Reading the interface of a minibinder against a Paracoccus copper(I)-binding protein

Methionine is the signature residue of this site on the copper(I)-binding protein from Paracoccus. Its flexible, nonpolar side chain recurs along the strands facing the binder, in the company of charged residues.

Target sequence: MKSFIPALAIALMPLAAAAEGTVSVHDGYARGANPKSGAAFMVIENAGTTACTLMGATSDAADKAELHTSRDERGVMKMVATGPIEIGPGSSHELARGGDHVMLMGLKAPLKDGETVPLVLDFGDCGLIHIALPVDNQRKPGAAGADDGDHAGHGTMTH

Starting minibinder, 87 residues: DDAREGYPPAERMAFLFYVAIEGREQAERRRDREYVRRMERLERRVARLQDAHDRRGYLSDDELRELRRIAREYGRVNREFRRKYGL

Computed backbone of the complex, before any changes:
Amino acid sequence: MKSFIPALAIALMPLAAAAEGTVSVHDGYARGANPKSGAAFMVIENAGTTACTLMGATSDAADKAELHTSRDERGVMKMVATGPIEIGPGSSHELARGGDHVMLMGLKAPLKDGETVPLVLDFGDCGLIHIALPVDNQRKPGAAGADDGDHAGHGTMTH
Amino acid sequence: DDAREGYPPAERMAFLFYVAIEGREQAERRRDREYVRRMERLERRVARLQDAHDRRGYLSDDELRELRRIAREYGRVNREFRRKYGL
Repeated sequence: MKSFIPALAIALMPLAAAAEGTVSVHDGYARGANPKSGAAFMVIENAGTTACTLMGATSDAADKAELHTSRDERGVMKMVATGPIEIGPGSSHELARGGDHVMLMGLKAPLKDGETVPLVLDFGDCGLIHIALPVDNQRKPGAAGADDGDHAGHGTMTH
Repeated sequence: DDAREGYPPAERMAFLFYVAIEGREQAERRRDREYVRRMERLERRVARLQDAHDRRGYLSDDELRELRRIAREYGRVNREFRRKYGL
């Protein structure tokens, strides 16, 4: 018999840990750069009525986690610390390949597919978000067979 | 102005690994074996510097110069790749 699992009664659990905190994170993953370093990516959404600022990040998997962006200076991609990142009310912000990201440095062990990376995001007055990012060294920008422009982080940033 | 080599060598190496791996994957998607090999060589050059840093806790002056050369070479390879593919 092809009965639906009644377990759906609890499948309405929230998508993010901080539903009332108004900031949520989704589509997150990490990948390695070498045995000692990697990067983390995600979409941050602020469903609240006040701005929230991502002040920084930490991870038990690494000696240091820092918010970086890549800057093209005459054909040379350079790493630049972003400083705090403000996410306006009703807005989203993408930490994406080729843009803003969390750089993980001094990894305690190489990032292997199938594992998770614990990350704590500090949103200041909006609180802390603890997440466990899957490691996916095979993920392409805009995964799922579309071009690399698959709009993975496109919450409409109207406004 | 943040134009100096203001980041510690470990962070500069982590960045160069990150961009070299991204460049290699772009070349692999286009089946461009020559650019794949060039990015792989850059990855190996950074790896040697990482090994030296892991052993000593610092890079020598010669190794710091090599780190700068790797960054410049990445820039050249990336520019050539983008021009070749109209990016």

Every structure and every effect on binding described here is predicted by computation rather than measured.

In the starting design, most contacts come from the binder's first helix. Its Phe15, Phe17, Tyr18 and Ile21 lie against the target's strands, while its Glu11, Glu22 and Glu25 form salt bridges. Each trial mutates the reference, meaning the best design so far, and is compared with it. The starting design is the first reference.

Trial 1. A14V, in the first helix, is predicted to be deleterious. The binder's Ala14 only grazes the target's Ala33, Ser37, Met103 and Met105, and with valine the binder cannot be placed reliably. A side chain that branches next to the backbone may be awkward to fit in this setting. Alanine stays.

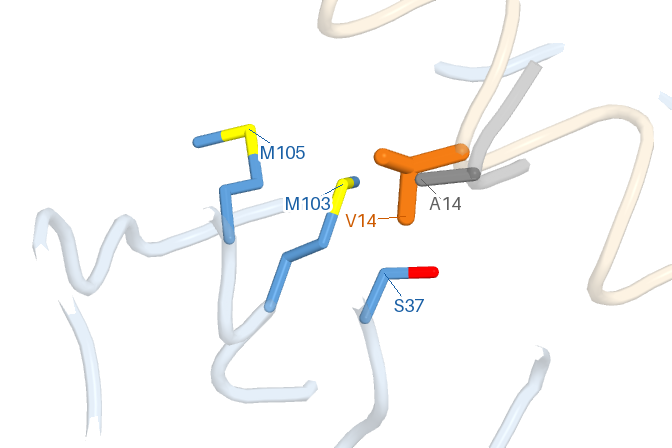
A14V beside the target's Ser37, Met103 and Met105, with the old side chain in gray, the new one in orange and target residues in blue. Only one of the repeated predictions is pictured each time, with dashes for its possible hydrogen bonds; the description keeps to bonds found in a majority of the models.

Trial 2. With G75L, in the third helix, predicted affinity is lower. The binder's Gly75 lightly touches a target loop at a glycine that also happens to be numbered 75. The variant has no dependable binding geometry, perhaps because leucine needs room that this close approach does not offer.

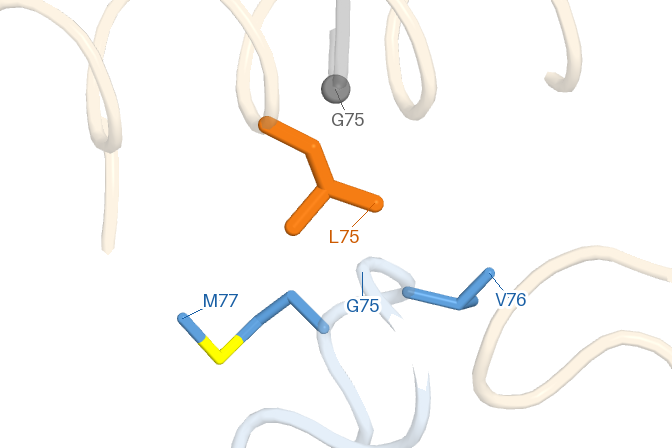
G75L with the target's Gly75, Val76 and Met77.

Trial 3. The A14I variant is predicted to bind worse. Isoleucine puts a larger, branched group where alanine skims the target's Met103 and Met105, and no convincing complex results. Nonpolar neighbours alone are apparently no guarantee that extra nonpolar bulk will fit.

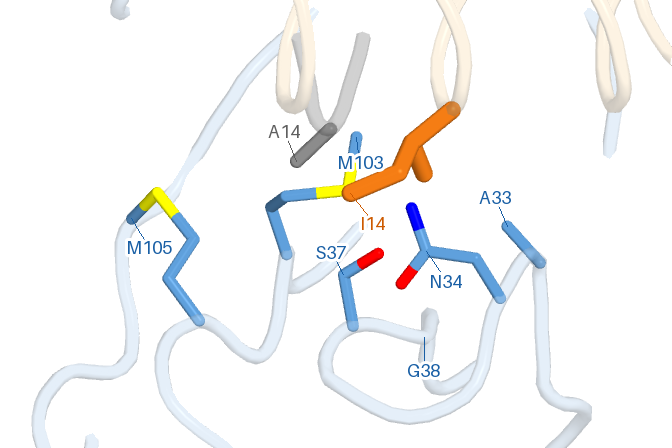
A14I among the target's Ala33, Asn34, Ser37, Gly38, Met103 and Met105.

Trial 4. R29I, late in the first helix, lowers predicted affinity. The binder's Arg29 has only a glancing contact with the target's Pro141, and the variant's placement is uncertain. So faint a contact does little to explain the loss. The starting design remains the reference.

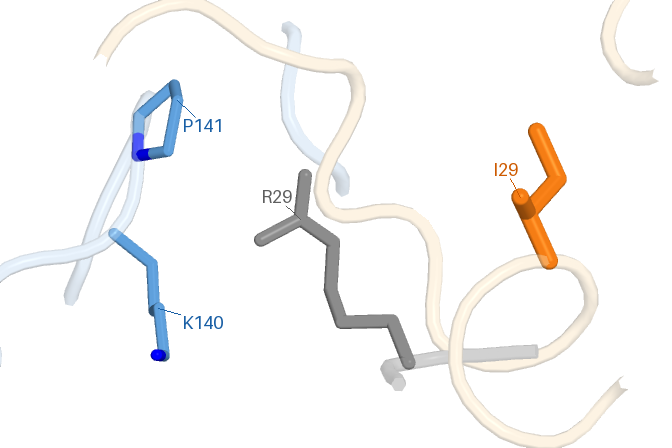
R29I laid onto the reference's pose, near the target's Lys140 and Pro141.

Trial 5. F15I, in the first helix, is predicted to be beneficial and enters the reference. Phe15 rests on the target's Met77, Lys78 and Met79, whereas Ile15 meets its His68 and Met79, and the binder shifts. Binder Tyr18 gains target Met79, binder Arg79 reaches target Val76, and binder Arg82 forms a salt bridge with target Asp72. Meanwhile, the binder's Tyr7 and Tyr74 leave the target's Met79 and Met77, respectively. The smaller side chain may let both helices settle more favorably.

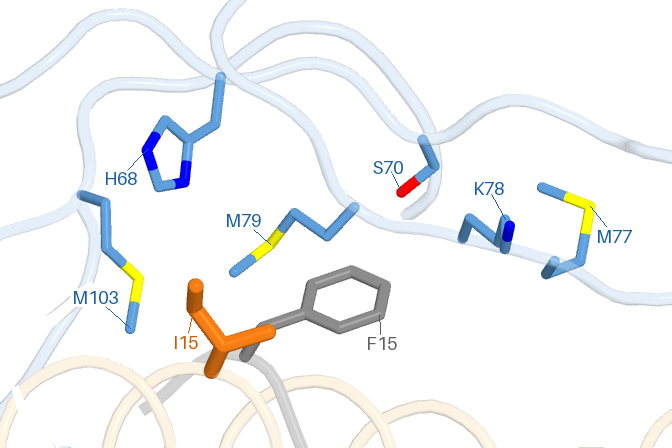
F15I with the target's His68, Ser70, Met77, Lys78, Met79 and Met103.

Trial 6. Predicted affinity is lower with F17D, also in the first helix. The ring of Phe17 lies against the target's Asn34, while the aspartate variant finds no reliable position. Aspartate probably covers less surface, and its charge is costly to take out of water without a partner.

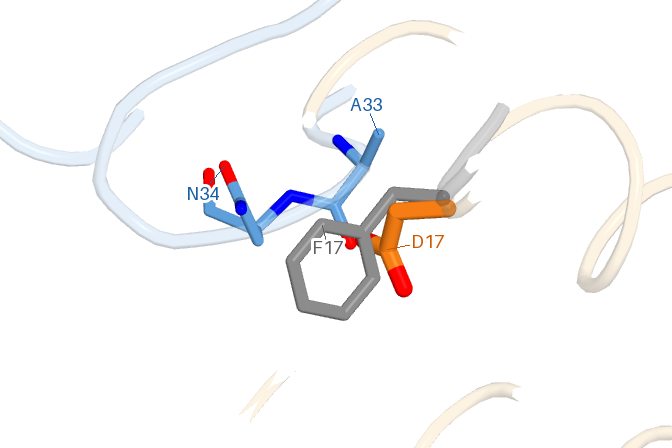
F17D laid onto the reference's pose, beside the target's Ala33 and Asn34.

Trial 7. L87N, at the binder's C-terminal tip, is predicted to be deleterious. Neither residue keeps a contact with the target, yet the binder moves. Its Tyr74 regains target Met77, but its Tyr18, Gln50 and Arg79 lose their packing against the target's Met103, Lys36 and Val76, respectively. The effect appears indirect, and the contacts do not reveal how it starts.

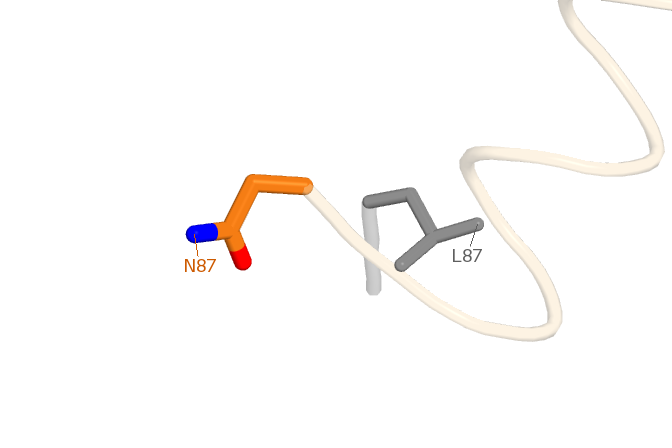
L87N with the old binder laid onto the new pose and no target residue close enough to draw.

Trial 8. With V19L, in the first helix, the design is predicted to bind better and becomes the reference. Val19 scarcely reaches the target's Met79, but the longer leucine packs against it. Binder Asn78 also gains target Val76, although binder Arg29 comes near the similarly charged target Arg97. Better reach is a plausible reason for the gain, as is leucine's greater preference for helices.

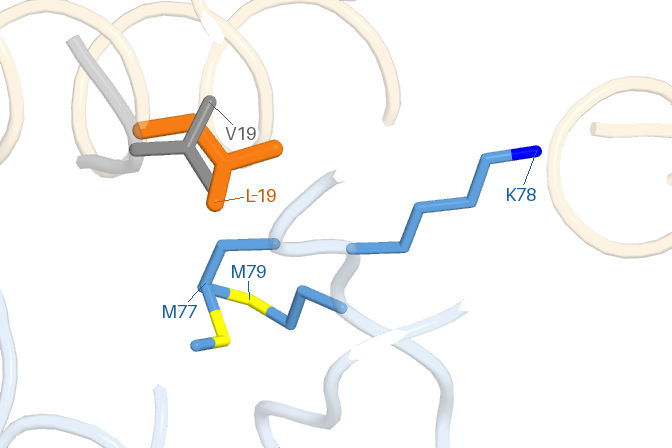
V19L with the target's Met77, Lys78 and Met79.

Trial 9. A14V, now on a reference carrying Ile15 and Leu19, again gives lower predicted affinity. Ala14 sits against the target's Met105, whereas Val14 meets its Ser37 and Met103. Binder Gln50 loses target Lys36, and binder Asp2 approaches the like charge of target Glu73. Binder Arg29 does move away from target Arg97, but that relief seems insufficient. Alanine is kept.

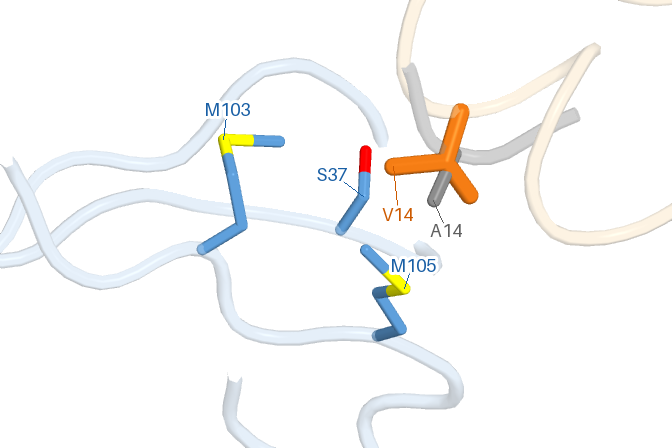
A14V with the target's Ser37, Met103 and Met105.

Trial 10. A14V and I21F, together in the first helix, are predicted to be beneficial, and both are carried forward. Val14 keeps alanine's contact with target Met105 and adds target Lys36 and Ser37. Phe21 keeps isoleucine's contact with target Ala33 and extends to target Arg31, whose flat, charged group can suit an aromatic ring. Binder Tyr7 gains target Glu66 and His68, and binder Ile15 gains target Met105, while binder Glu22 loses its salt bridge to target Arg97. Since A14V alone is predicted to harm the same reference, the improvement points to Phe21, either by itself or by helping valine fit.

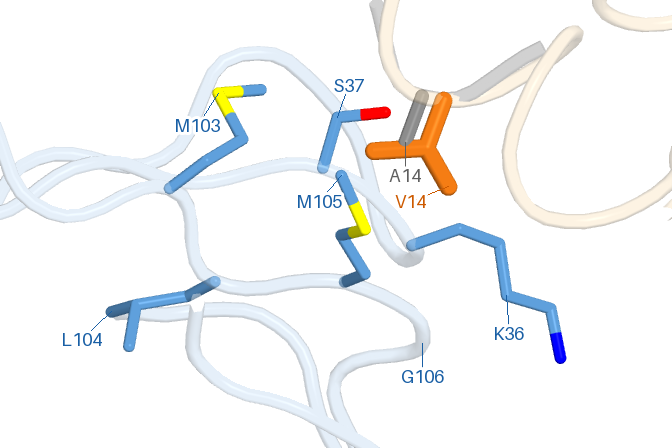
A14V with the target's Lys36, Ser37, Met103, Leu104, Met105 and Gly106.

Trial 11. The E11D variant, altered early in the first helix, is predicted to bind worse. Like glutamate, aspartate pairs with the target's Lys64 and touches its Met105, although binder Asn78 loses its packing against target Val76. The local contacts do not explain the difference, but shorter reach or aspartate's poorer fit in a helix might.

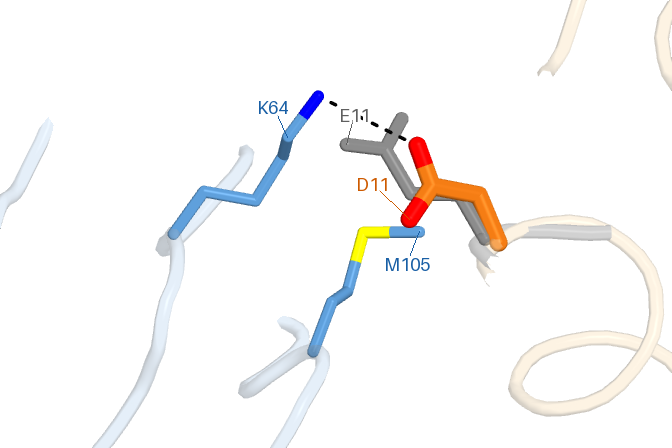
E11D beside the target's Lys64 and Met105.

Trial 12. R82W, in the third helix, is predicted to be strongly deleterious. Arg82 makes a salt bridge to the target's Asp72, hydrogen-bonds to the backbone of its Gly75 and lies along its Met77. Tryptophan preserves only the methionine contact, and the binder's Val14 and Gln50 both lose target Lys36. Bulk apparently cannot stand in for arginine's charged, hydrogen-bonding tip.

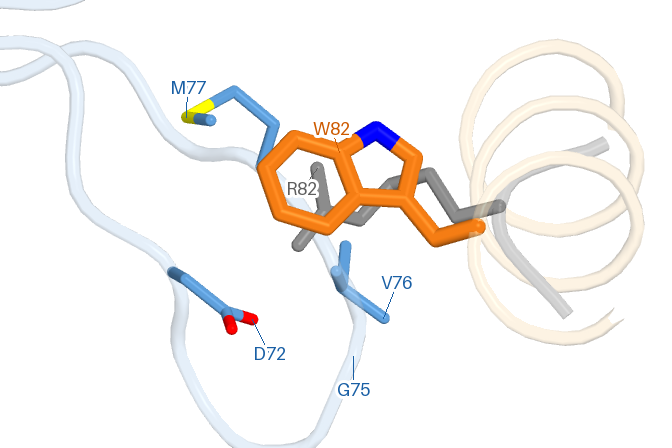
R82W with the target's Asp72, Gly75, Val76 and Met77.

Trial 13. With Y18V, midway along the first helix, predicted affinity is much lower. Tyr18 spans the target's Ala33, Ala39, Met79 and Met103, and the valine variant cannot be positioned with confidence. The small alanines probably leave room for a ring beside the methionines, a space that valine is too short to fill.

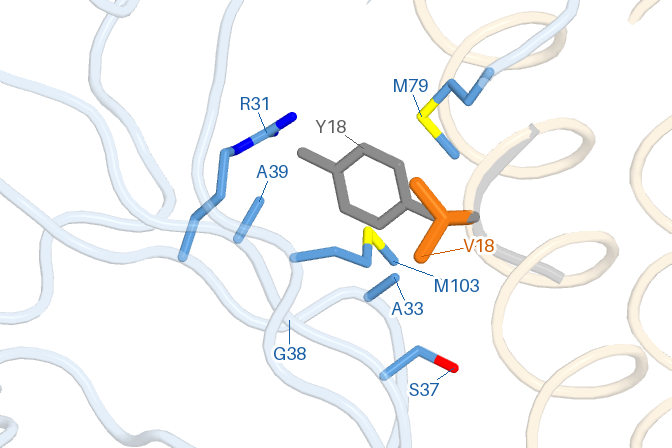
Y18V laid onto the reference's pose, with target residues including Ala33, Ala39, Met79 and Met103.

Trial 14. R31G, in the binder's loop after the first helix, gives higher predicted affinity and joins the reference. Neither arginine nor glycine has a lasting contact with the target here, so the interface offers no explanation. Glycine may ease the turn, since it allows backbone angles that other residues resist.

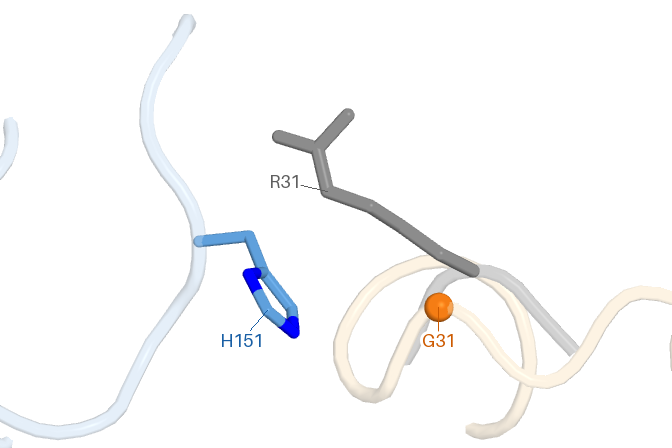
The binder's R31G with the target's His151.

Trial 15. The variant combining V14Q and R30Q, both in the first helix, is predicted to bind far worse. Gln14 retains valine's contacts with the target's Lys36, Ser37 and Met105, loses its Met103 and adds a hydrogen bond to its Gly106 backbone. Binder position 30 has no persistent contact in either form. Binder Ile15 gains target Met79, but binder Leu19 loses target Lys78, and binder Tyr74 loses target Val76 and Met77. A long polar residue at 14 may unsettle the packing, although the two mutations cannot be judged separately.

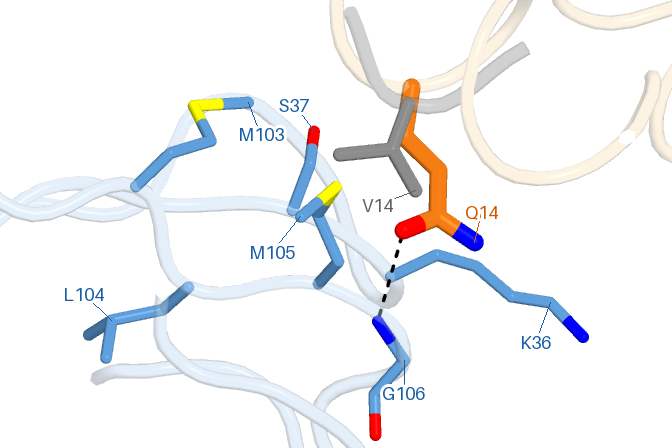
V14Q with the target's Lys36, Ser37, Met103, Leu104, Met105 and Gly106.

Trial 16. Y18F removes a hydroxyl group from the first helix and is predicted to be deleterious. Phenylalanine keeps tyrosine's contacts with the target's Ala33, Gly38, Ala39, Met79 and Met103 and adds its Ser37, so lost packing does not account for the result. The hydroxyl may have a polar role: it bonds to the backbone of target Gly98 in the starting design, though not in this reference. The milder penalty compared with Y18V suggests that the ring does much of the work.

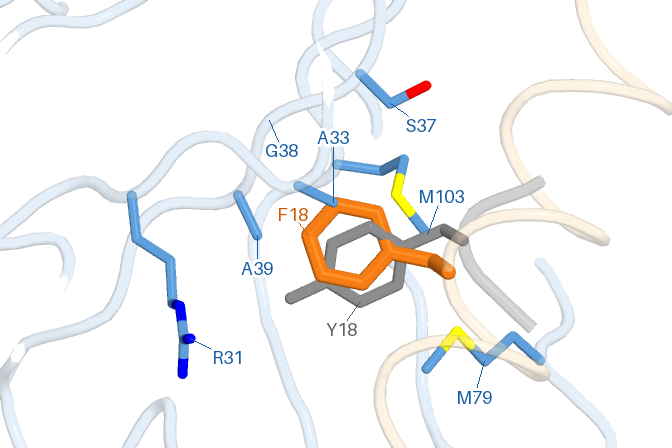
Y18F with target residues including Ala33, Ser37, Gly38, Ala39, Met79 and Met103.

Trial 17. For E25F, in the first helix, predicted affinity is far lower. Glu25 forms salt bridges with the target's Arg31 and Arg97, whereas phenylalanine simply leans on its Arg97 and Pro141. Binder Glu22 regains a salt bridge to target Arg97, and binder Arg29 moves away from that charge. These changes seem unable to replace an acid that engages both target arginines.

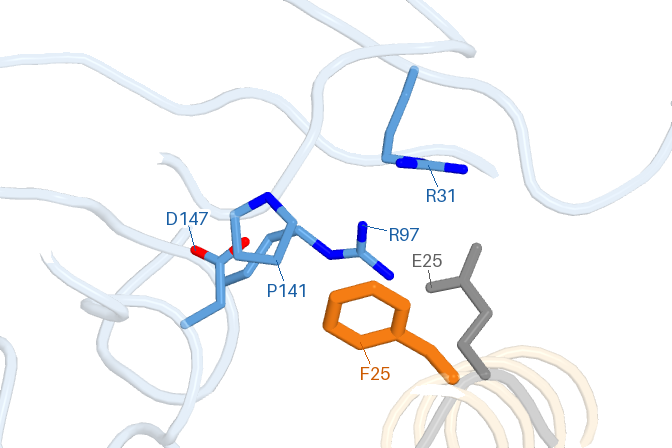
E25F with the target's Arg31, Arg97, Pro141 and Asp147.

The best design overall is the reference from trial 14, which carries A14V, F15I, V19L, I21F and R31G. It is predicted to bind far better than the starting design, and its interface is modelled with confidence.

Final sequence: DDAREGYPPAERMVILFYLAFEGREQAERRGDREYVRRMERLERRVARLQDAHDRRGYLSDDELRELRRIAREYGRVNREFRRKYGL

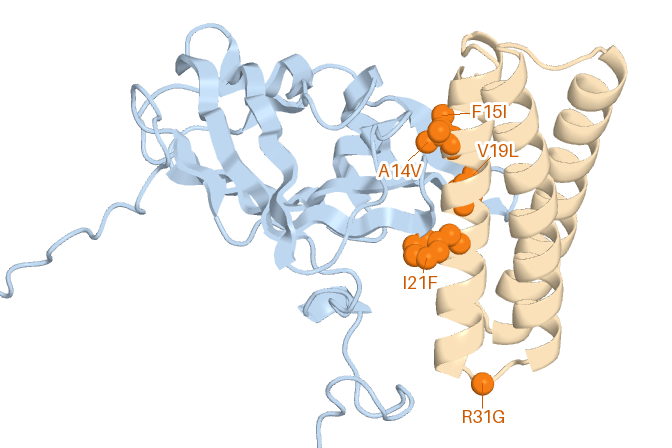
The whole final complex, with the target in pale blue, the binder in pale orange and the side chains that differ from the start as orange spheres.

The predictions favor a first helix whose nonpolar side chains are sized to the target's methionine-rich strands. At its centre, binder Tyr18 covers the target's Ala33, Ala39, Met79 and Met103. Around it, the binder does better with isoleucine than phenylalanine at 15, and with leucine than valine at 19. Rings suit positions 17 and 21, against the target's Asn34 and Arg31, respectively. Position 14 appears to need a small residue, and valine is part of a predicted gain only alongside Phe21.

Around this core, the predictions favor complementary charges: binder Glu11 for target Lys64, binder Glu25 for target Arg31 and Arg97, and binder Arg82 for target Asp72. The binder's third helix also holds the target's Val76 through its own Tyr74, Asn78 and Arg79, although no trial mutates them. Away from the main contacts, Gly31 and Leu87 are the preferred binder residues among those tried, as is Arg29, for reasons that remain unclear.

The changes to avoid, by these predictions, are trading a salt bridge for aromatic bulk, shortening the acid at binder position 11, removing the ring at 17 or 18, dropping the hydroxyl at 18, and crowding positions 14 and 75.